# Antibody Fv variants against a DUF1768 domain-containing protein

Target, a DUF1768 domain-containing protein: MKVIHFYSENADYGCFSNFSLHPIVIDGVTYPTTEHYFQAQKFIDKKIIKKVINTKKPIDAAKLGRNRDFPLRKGWESMKDEVMLKAIRAKVAQHSEVKEMLLTTENAILVEHTENDHYWGDGGDGSGKNRLGKILMKVRDEWNSK

Starting Fv, numbered sequentially along each chain: VH: QVQLQESGPGLVKPSETLSLTCTVSGFTVSKYPLHWVRQAPGKGLEWLGVISYSGSGYYNTPFTSRLTISVDTSKNQFSLKLSSVTAADTAVYYCARFHVVLQSHWGQGTLVTVSS VL: EIVLTQSPDFQSVTPKEKVTITCRASQSVYDSLHWYQQKPDQSPKLLIKHASELASGIPSRFSGSGSGTDFTLTINSLEAEDAATYYCQQRGSSQLTFGQGTKLEIK

This is the structural model for those sequences.
């Protein structure tokens, strides 16, 4: 059973990172990366949403998404996995090179390897929930089932 | 038939900017990360940096102040600029596409000599 | 930065012999370790991808093994045409690196 670790958008499997520069269109709106989409969905205020979308780099979108002076969408914590799933589905559907990379991983376990995130990633030591890796594997299975 | 081909001046004066272009065929520059690698005469391979299709570059740490990699999607090209060159920057410069599944493809390389 | 250290730096070898080249990473790169062959005045050519997968068109006398930090390239029965410099490359981090190279010459 193969395990694939990914994190940096510049390394092998970097297209699985939310920081990879693969724009997505959802409901007629273009987001520069899945990170921009994810962070924008934290908010209801259209001015804050546009501010997130208009950042040039995904790290800046993430910084805005962590700014606690901005009120979060009510119920955000219960929604965030579905938001991420929608983003990843769009990315894989809209970028054939990402889909091809994902399908090439066959049945490998996909792990976002980072010390900085225990929910989306593995926490560096494997103790994290790896929700991004699980969502990628779910989308892979959807394409394999046709 | 994937091809990458470097072009640019073979001679650059010290303190000036080294400028190279990689012309790509068989794929679209905006679809893949694209790399520059160099090799000083008789020395090993040195990774310089990578560019995404959105224009974001990531550079090897010693080069972050001097190196810019950019893309021109209309010409299917990407380019390298290295400022303030010295004799230590004399090398063969390669453009390359690395891929997890597909073959790695390298240009033929172009020698750039830094000399007055 | 992940430093890749190859061993040996140079080896003079007899045809038909088994040759082993090692690559040690200063921290884990999992299996994102690739091997290249470079002949004089040529671009590098991919031999082995992901530590152990033979690249398309590469003779089966080449093989790779290892994971994490310790990797090996093996040439089971050396041919004269295998005289070249061999590099390991890691793509497991945001900073790609190459090993310093191993030059093989034929006796």
């Amino acid at each position: 059973m193969k395990v694939i670790h990914f994190y940096s958008e510049n390394a092998d499997y970097g297209c699985f990172s939310n920081f990879s520069l693969h724009p997505i269109v959802i409901d007629g709106v273009t987001y520069p990366t899945t990170e921009h989409y994810f962070q924008a969905q934290k908010f209801i205020d259209k001015k804050i949403i546009k501010k997130v979308i208009n950042t040039k780099k995904p790290i800046d979108a993430a910084k805005l998404g962590r700014n606690r002076d901005f009120p979060l969408r009510k119920g955000w914590e219960s929604m965030k996995d579905e938001v991420m799933l929608k983003a990843i589905r769009a990315k894989v559907a809209q970028h054939s090179e990402v889909k091809e990379m994902l399908l090439t991983t066959e049945n490998a376990i996909l792990v976002e390897h980072t010390e900085n995130d225990h929910y989306w990633g593995d926490g560096g030591d494997g103790s994290g929930k790896n929700r991004l890796g699980k969502i990628l594997m779910k989308v892979r299975d959807e394409w394999n089932s046709k | 038939q994937v091809q990458l081909q470097e072009s640019g001046p073979g001679l650059v004066k010290p303190s000036e900017t080294l400028s190279l272009t990689c012309t790509v065929s068989g794929f679209t520059v905006s679809k893949y990360p694209l790399h520059w690698v160099r090799q000083a005469p008789g020395k090993g391979l040195e990774w310089l940096g990578v560019i995404s299709y959105s224009g974001s570059g990531y550079y090897n740490t010693p080069f972050t102040s001097r190196l810019t990699i950019s893309v021109d999607t209309s010409k299917n090209q990407f380019s390298l600029k290295l400022s303030s060159v010295t004799a230590a920057d004399t090398a063969v410069y390669y453009c390359a596409r690395f891929h997890v599944v597909l073959q790695s493809h390298w240009g033929q390389g172009t020698l750039v000599t830094v000399s007055s | 930065e992940i430093v890749l250290t190859q061993s040996p730096d140079f080896q003079s070898v007899t045809p038909k012999e088994k040759v082993t080249i090692t690559c040690r990473a200063s921290q884990s790169v999992y299996d994102s370790l690739h091997w290249y062959q470079q002949k004089p005045d040529q671009s590098p050519k991919l031999l082995i991808k992901h530590a152990s997968e033979l690249a398309s068109g590469i003779p089966s006398r080449f093989s790779g093994s290892g994971s994490g930090t310790d990797f090996t390239l093996t040439i089971n029965s050396l041919e004269a045409e295998d005289a070249a410099t061999y590099y390991c490359q890691q793509r497991g981090s945001s900073q790609l690196t190459f090993g310093q190279g191993t030059k093989l010459e034929i006796k």

All structures and effects on binding described here were predicted by computation, and none was measured.

## Variant 1

In the starting Fv, the first template, heavy-chain S to W at position 54 and light-chain Y to Q at position 30 left predicted affinity about the same. Whereas serine had only grazed target L21, the bulky tryptophan reached target E9, F19, K57 and P58. Glutamine stayed against target H5 but lost the tyrosine's packing and hydrogen bond with target H113. Gains and losses may have cancelled, and neither replacement was kept.

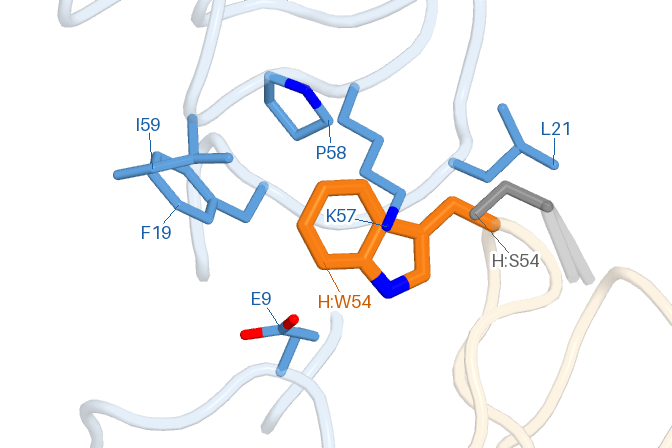
Heavy-chain S to W at position 54, with the old binder laid onto the new pose, the old side chain gray, the new one orange, and target E9, F19, L21, K57 and P58 blue. These views use one predicted model apiece and draw its polar contacts as dashes; some don't hold up in repeat predictions, and the text doesn't count them.

## Variant 2

Heavy-chain K to N at position 31 was computed to be neutral. Lysine had formed a salt bridge with target E97, which the shorter, uncharged asparagine scarcely reached. That charge pair therefore seemed to contribute little, and the template was retained.

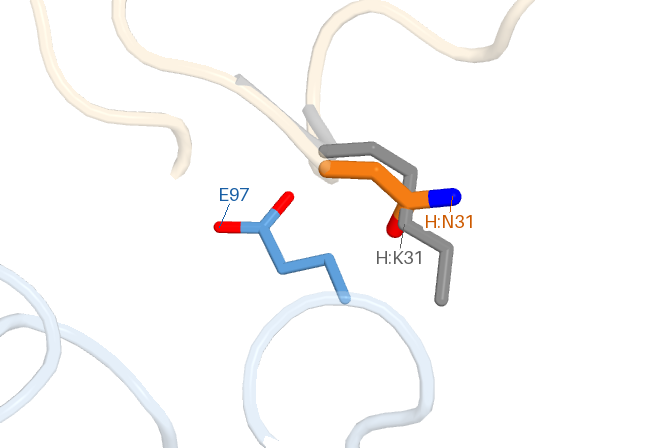
Heavy-chain K to N at position 31, beside target E97.

## Variant 3

Heavy-chain V to P at position 100 was predicted to strengthen binding greatly, and this variant became the template. Both residues lay against target D12, Y13 and M101. Elsewhere, heavy-chain S52 gained contact with target E9 and N10, and heavy-chain S54 with E9, while light-chain S32 lost its hold on target D12. Proline restricts the backbone and may have held CDR-H3 in a suitable shape, since its own contacts did not explain the gain.

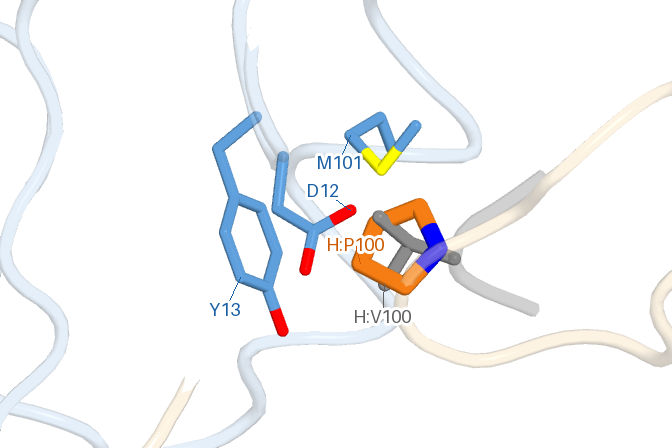
Heavy-chain V to P at position 100, with target D12, Y13 and M101.

## Variant 4

Predicted affinity was lower with light-chain R to H at position 91, which was not kept. Histidine preserved the backbone hydrogen bond with target D12 and added hydrogen bonds to D12 and the target N10 backbone, but the arginine's salt bridge with D12 disappeared. A mostly neutral ring was probably a poor substitute for a positive charge beside this aspartate.

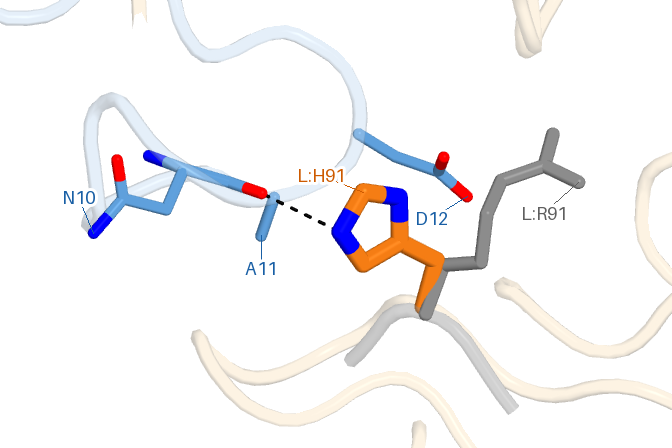
Light-chain R to H at position 91, with target N10, A11 and D12.

## Variant 5

Heavy-chain P to Y at position 100 with light-chain S to N at position 94 was computed to be highly unfavorable, and the template stood. Proline had rested against target D12, Y13 and M101, and serine against target N10. The variant could not be placed reliably on the target, so its contacts were unknown. Crowding by tyrosine or loss of loop rigidity was plausible, but neither replacement was tested alone.

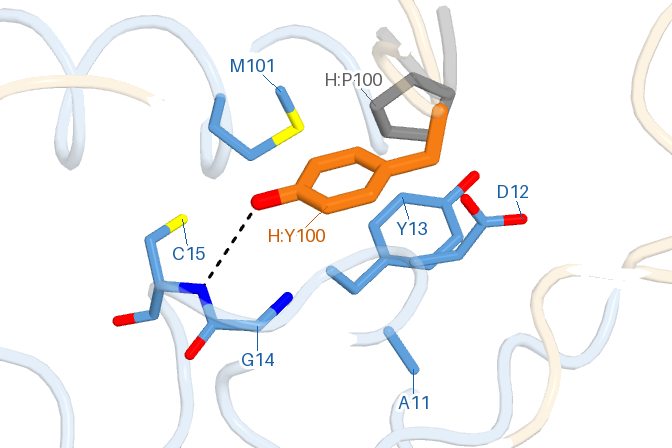
Heavy-chain P to Y at position 100, with target A11 through C15 and M101.

## Variant 6

Heavy-chain S to T at position 52 and light-chain S to D at position 94 were together predicted to weaken binding, and were dropped. Threonine largely gave up the contacts of S52 with target E9 and N10. Aspartate hydrogen-bonded to target S8, replacing the packing and backbone hydrogen bond of S94 with N10. Heavy-chain S54 and Y58 also lost interactions with E9, suggesting a looser fit along this target loop.

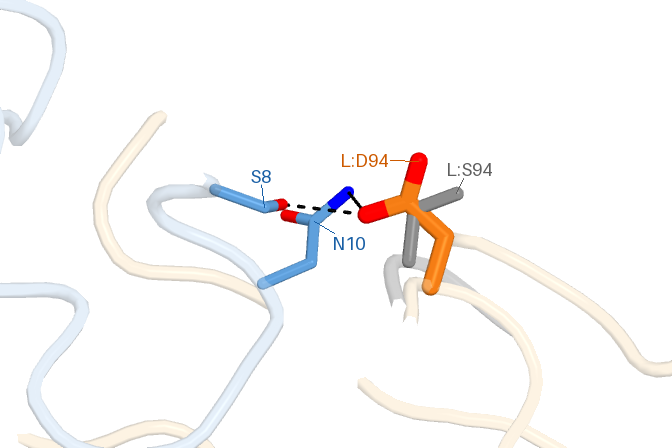
Light-chain S to D at position 94, with target S8 and N10.

## Variant 7

Light-chain S to R at position 94 made little difference to predicted affinity and was not adopted. Arginine leaned against target S8 and gave up the serine's interactions with target N10. Those interactions thus appeared replaceable, and their loss alone was unlikely to explain variant 6.

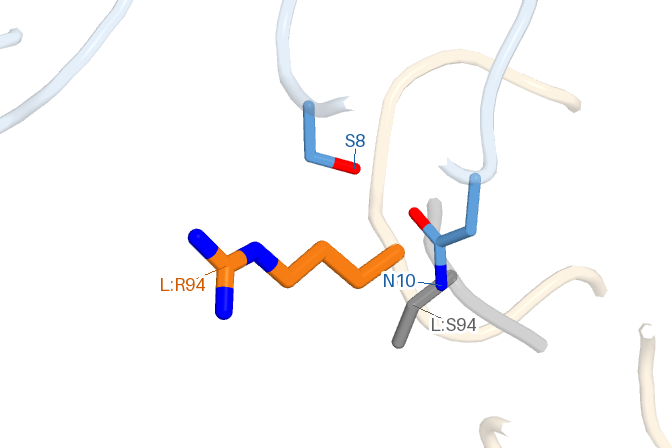
Light-chain S to R at position 94, near target S8 and N10.

## Variant 8

Heavy-chain S to G at position 54 with light-chain D to E at position 31 gave higher predicted affinity, and both entered the template. Aspartate had only brushed target K2, whereas the longer glutamate hydrogen-bonded to the target H5 backbone. Glycine lost the serine's contact with target E9, and neighboring heavy-chain Y53 exchanged E9 for target L21. Light-chain S32 also regained its hydrogen bond to target D12. Either the added reach or a freer CDR-H2 backbone could have helped.

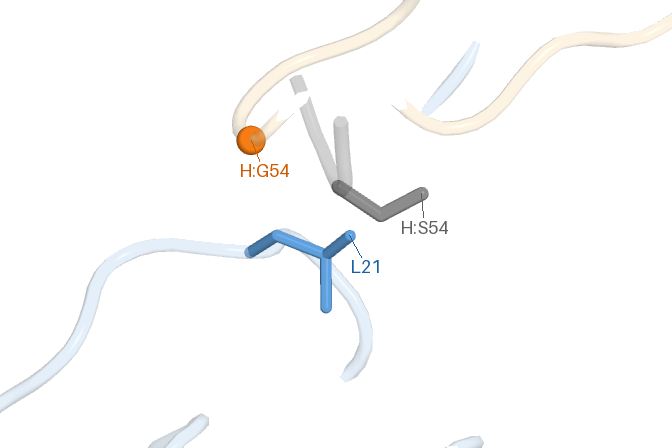
Heavy-chain S to G at position 54, near target L21, with the old binder laid onto the new pose.

## Variant 9

Heavy-chain K to Y at position 31 and P to V at position 100 gave much lower predicted affinity and were discarded. Tyrosine lost the salt bridge to target E97, while valine touched the same target residues as proline. Heavy-chain V101 parted from target Y13, and light-chain E53 lost its salt bridge with target K2. In light of variants 2 and 3, removal of proline was the likelier cause.

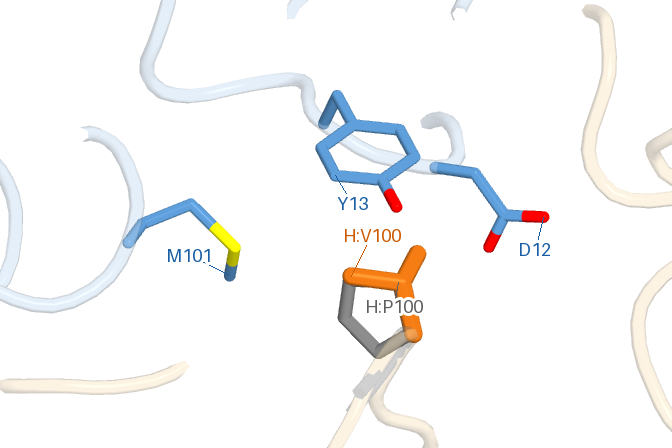
Heavy-chain P to V at position 100, with target D12, Y13 and M101.

## Variant 10

Heavy-chain Y to F at position 32 was predicted to leave binding essentially unchanged. Removing the hydroxyl abolished a hydrogen bond to target E100 and left the ring without a persistent target partner. That bond appeared dispensable, although the template kept its tyrosine.

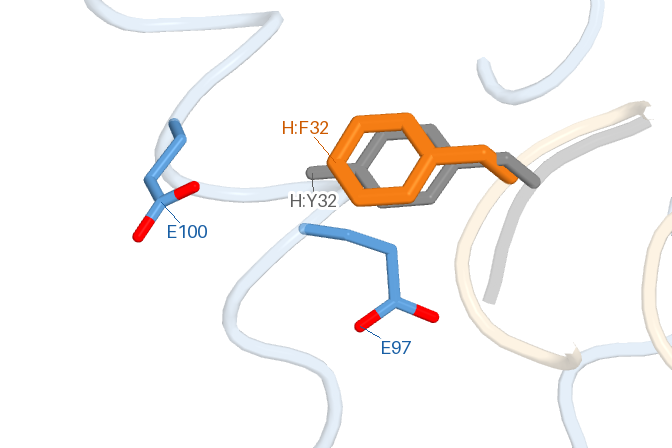
Heavy-chain Y to F at position 32, with target E97 and E100.

## Variant 11

Light-chain Y to H at position 30 and S to Y at position 32 were predicted to weaken binding sharply, so the template was retained. Histidine reproduced the old contacts with target H5 and H113. The new tyrosine lay against target H5, D12 and Y13 and bonded to the H5 backbone, but lacked the serine's hydrogen bond to D12. A large ring may have fitted poorly beside this aspartate despite touching more of the target.

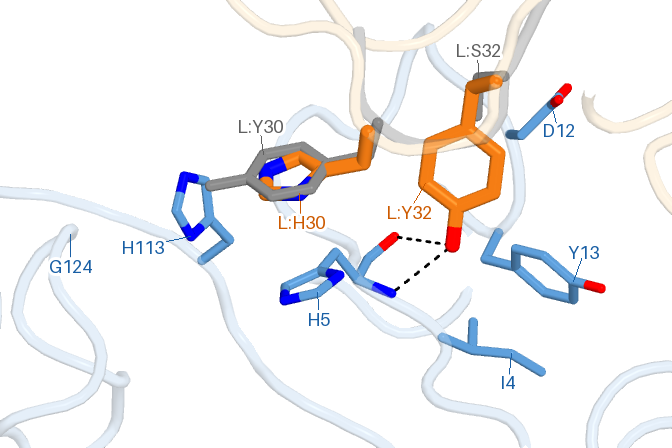
Light-chain S to Y at position 32 and Y to H at position 30, with target H5, D12, Y13 and H113.

## Variant 12

Heavy-chain Y to N at position 58 with light-chain S to G at position 93 was computed to be neutral and was not carried forward. Asparagine maintained the tyrosine's contact with target N10, suggesting that no aromatic ring was needed there. Light-chain position 93 only skimmed the target with either residue.

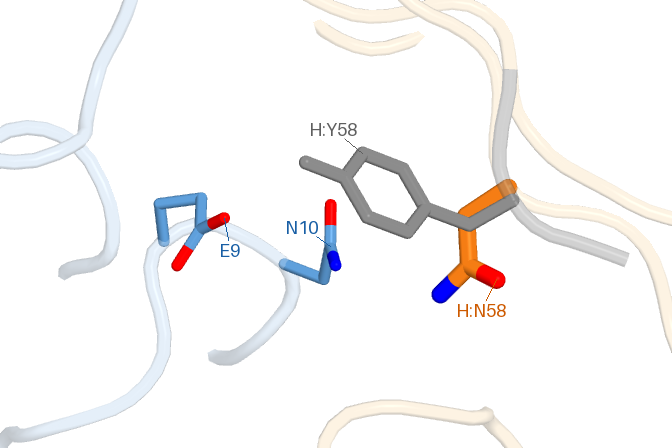
Heavy-chain Y to N at position 58, with target E9 and N10.

## Variant 13

Heavy-chain P to L at position 33 with light-chain Y to H at position 30 was computed to be favorable and became the template. Proline had made no lasting target contact, whereas leucine reached target N10. Histidine remained against target H5 and H113, without the tyrosine's hydrogen bond. The added packing by leucine was a plausible, though not isolated, source of the gain. Tolerance of histidine here also pointed to light-chain Y32 as the main liability in variant 11.

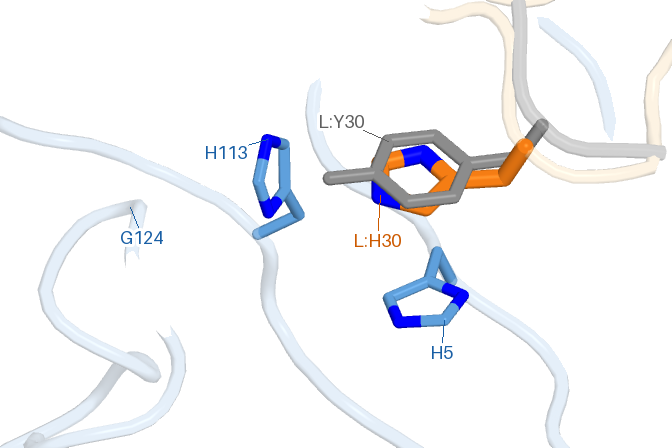
Light-chain Y to H at position 30, with target H5, H113 and G124.

## Variant 14

Heavy-chain K to F at position 31 and Y to V at position 53 lowered predicted affinity greatly, and neither was kept. Phenylalanine touched target E97 as lysine had. Tyrosine, however, had spanned target C15, S20, L21 and H22, and the small valine hardly reached the last two. Heavy-chain S52 also lost its hydrogen bond to target N10. Uncovering the patch beneath the tyrosine probably accounted for much of the decline.

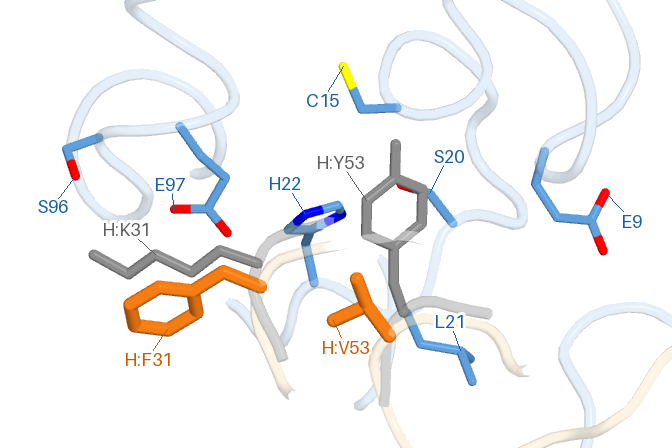
Heavy-chain Y to V at position 53 and K to F at position 31, with target C15, S20, L21, H22 and E97.

## Variant 15

Heavy-chain L to E at position 33 with light-chain R to K at position 91 was computed to be strongly unfavorable and was set aside. Lysine preserved the arginine's interactions with target D12, including the salt bridge. Glutamate made only marginal contact with target E9 and N10, and heavy-chain V50 and S52 lost their interactions with N10. Repulsion from E9 may have disturbed this region, although a cost from lysine could not be excluded.

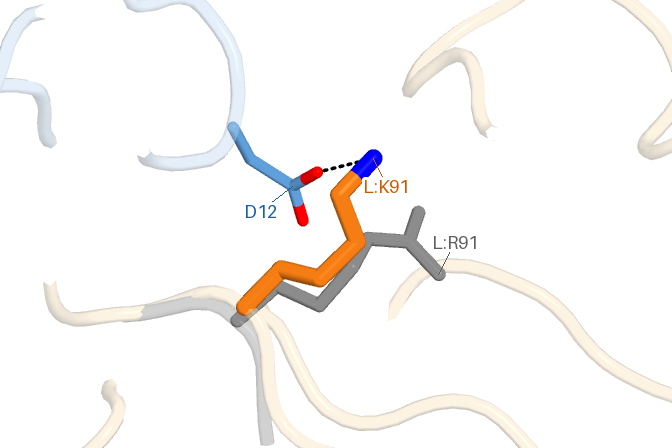
Light-chain R to K at position 91, beside target D12.

## Variant 16

Heavy-chain L to R at position 33 was predicted to weaken binding, so leucine stayed. Arginine maintained contact with target N10 and added a hydrogen bond to its backbone. However, packing was lost between heavy-chain V50 and target N10, heavy-chain Y53 and target S20, and light-chain H50 and target Y13. The long, charged side chain seemed to fit its neighbors less well than leucine.

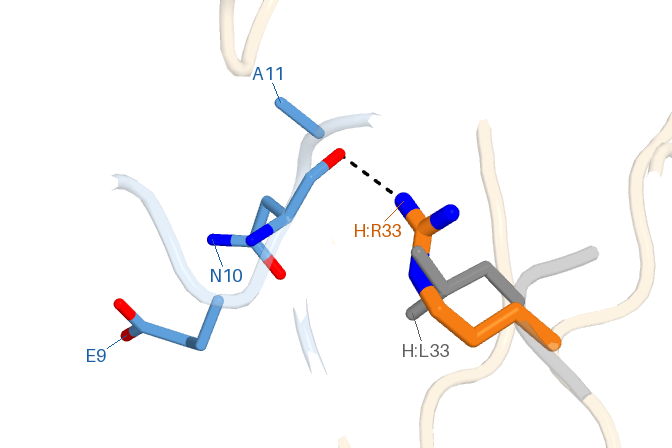
Heavy-chain L to R at position 33, with target E9, N10 and A11.

## Variant 17

With heavy-chain Y to F at position 53 and G to S at position 54, predicted affinity was lower, and the template was unchanged. Phenylalanine still met target C15 and H22 but no longer S20 or L21. Serine, like glycine, only grazed L21. Either the missing hydroxyl or a less flexible neighboring backbone could have shifted the ring.

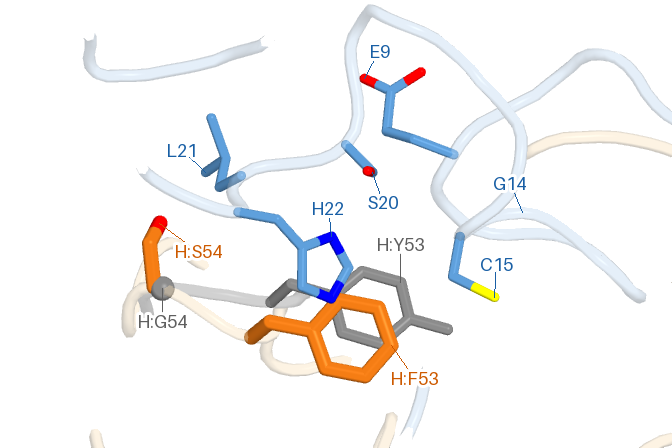
Heavy-chain Y to F at position 53 and G to S at position 54, with target C15, S20, L21 and H22.

## Best design and target preferences

Variant 13 was the best design, with much higher predicted affinity than the starting Fv and a confidently modelled interface. It differed from the start by heavy-chain L33, G54 and P100 and light-chain H30 and E31.

Its sequence: VH: QVQLQESGPGLVKPSETLSLTCTVSGFTVSKYLLHWVRQAPGKGLEWLGVISYGGSGYYNTPFTSRLTISVDTSKNQFSLKLSSVTAADTAVYYCARFHPVLQSHWGQGTLVTVSS VL: EIVLTQSPDFQSVTPKEKVTITCRASQSVHESLHWYQQKPDQSPKLLIKHASELASGIPSRFSGSGSGTDFTLTINSLEAEDAATYYCQQRGSSQLTFGQGTKLEIK

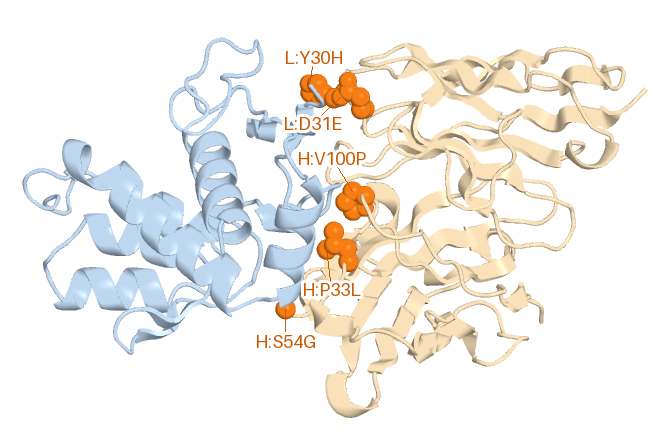
The whole final complex, with the target pale blue, the binder pale orange and side chains that differ from the start as orange spheres.

The predictions most clearly favored proline at heavy-chain position 100, against target D12, Y13 and M101. Around D12, they favored a salt bridge from light-chain R91 and a small hydrogen-bond donor at light-chain position 32, alongside the unvaried light-chain H34. They also preferred an uncharged leucine at heavy-chain position 33 against target N10, and heavy-chain Y53, followed by glycine, across target C15, S20, L21 and H22. Support for light-chain S32 and heavy-chain Y53 and G54 came only from paired replacements.

Heavy-chain positions 31, 32 and 58 and light-chain positions 30, 93 and 94 tolerated at least some change. The predictions argued against removing heavy-chain P100, placing either charge at heavy-chain position 33, shrinking heavy-chain Y53, adding bulk at light-chain position 32, or giving up the positive charge at light-chain position 91.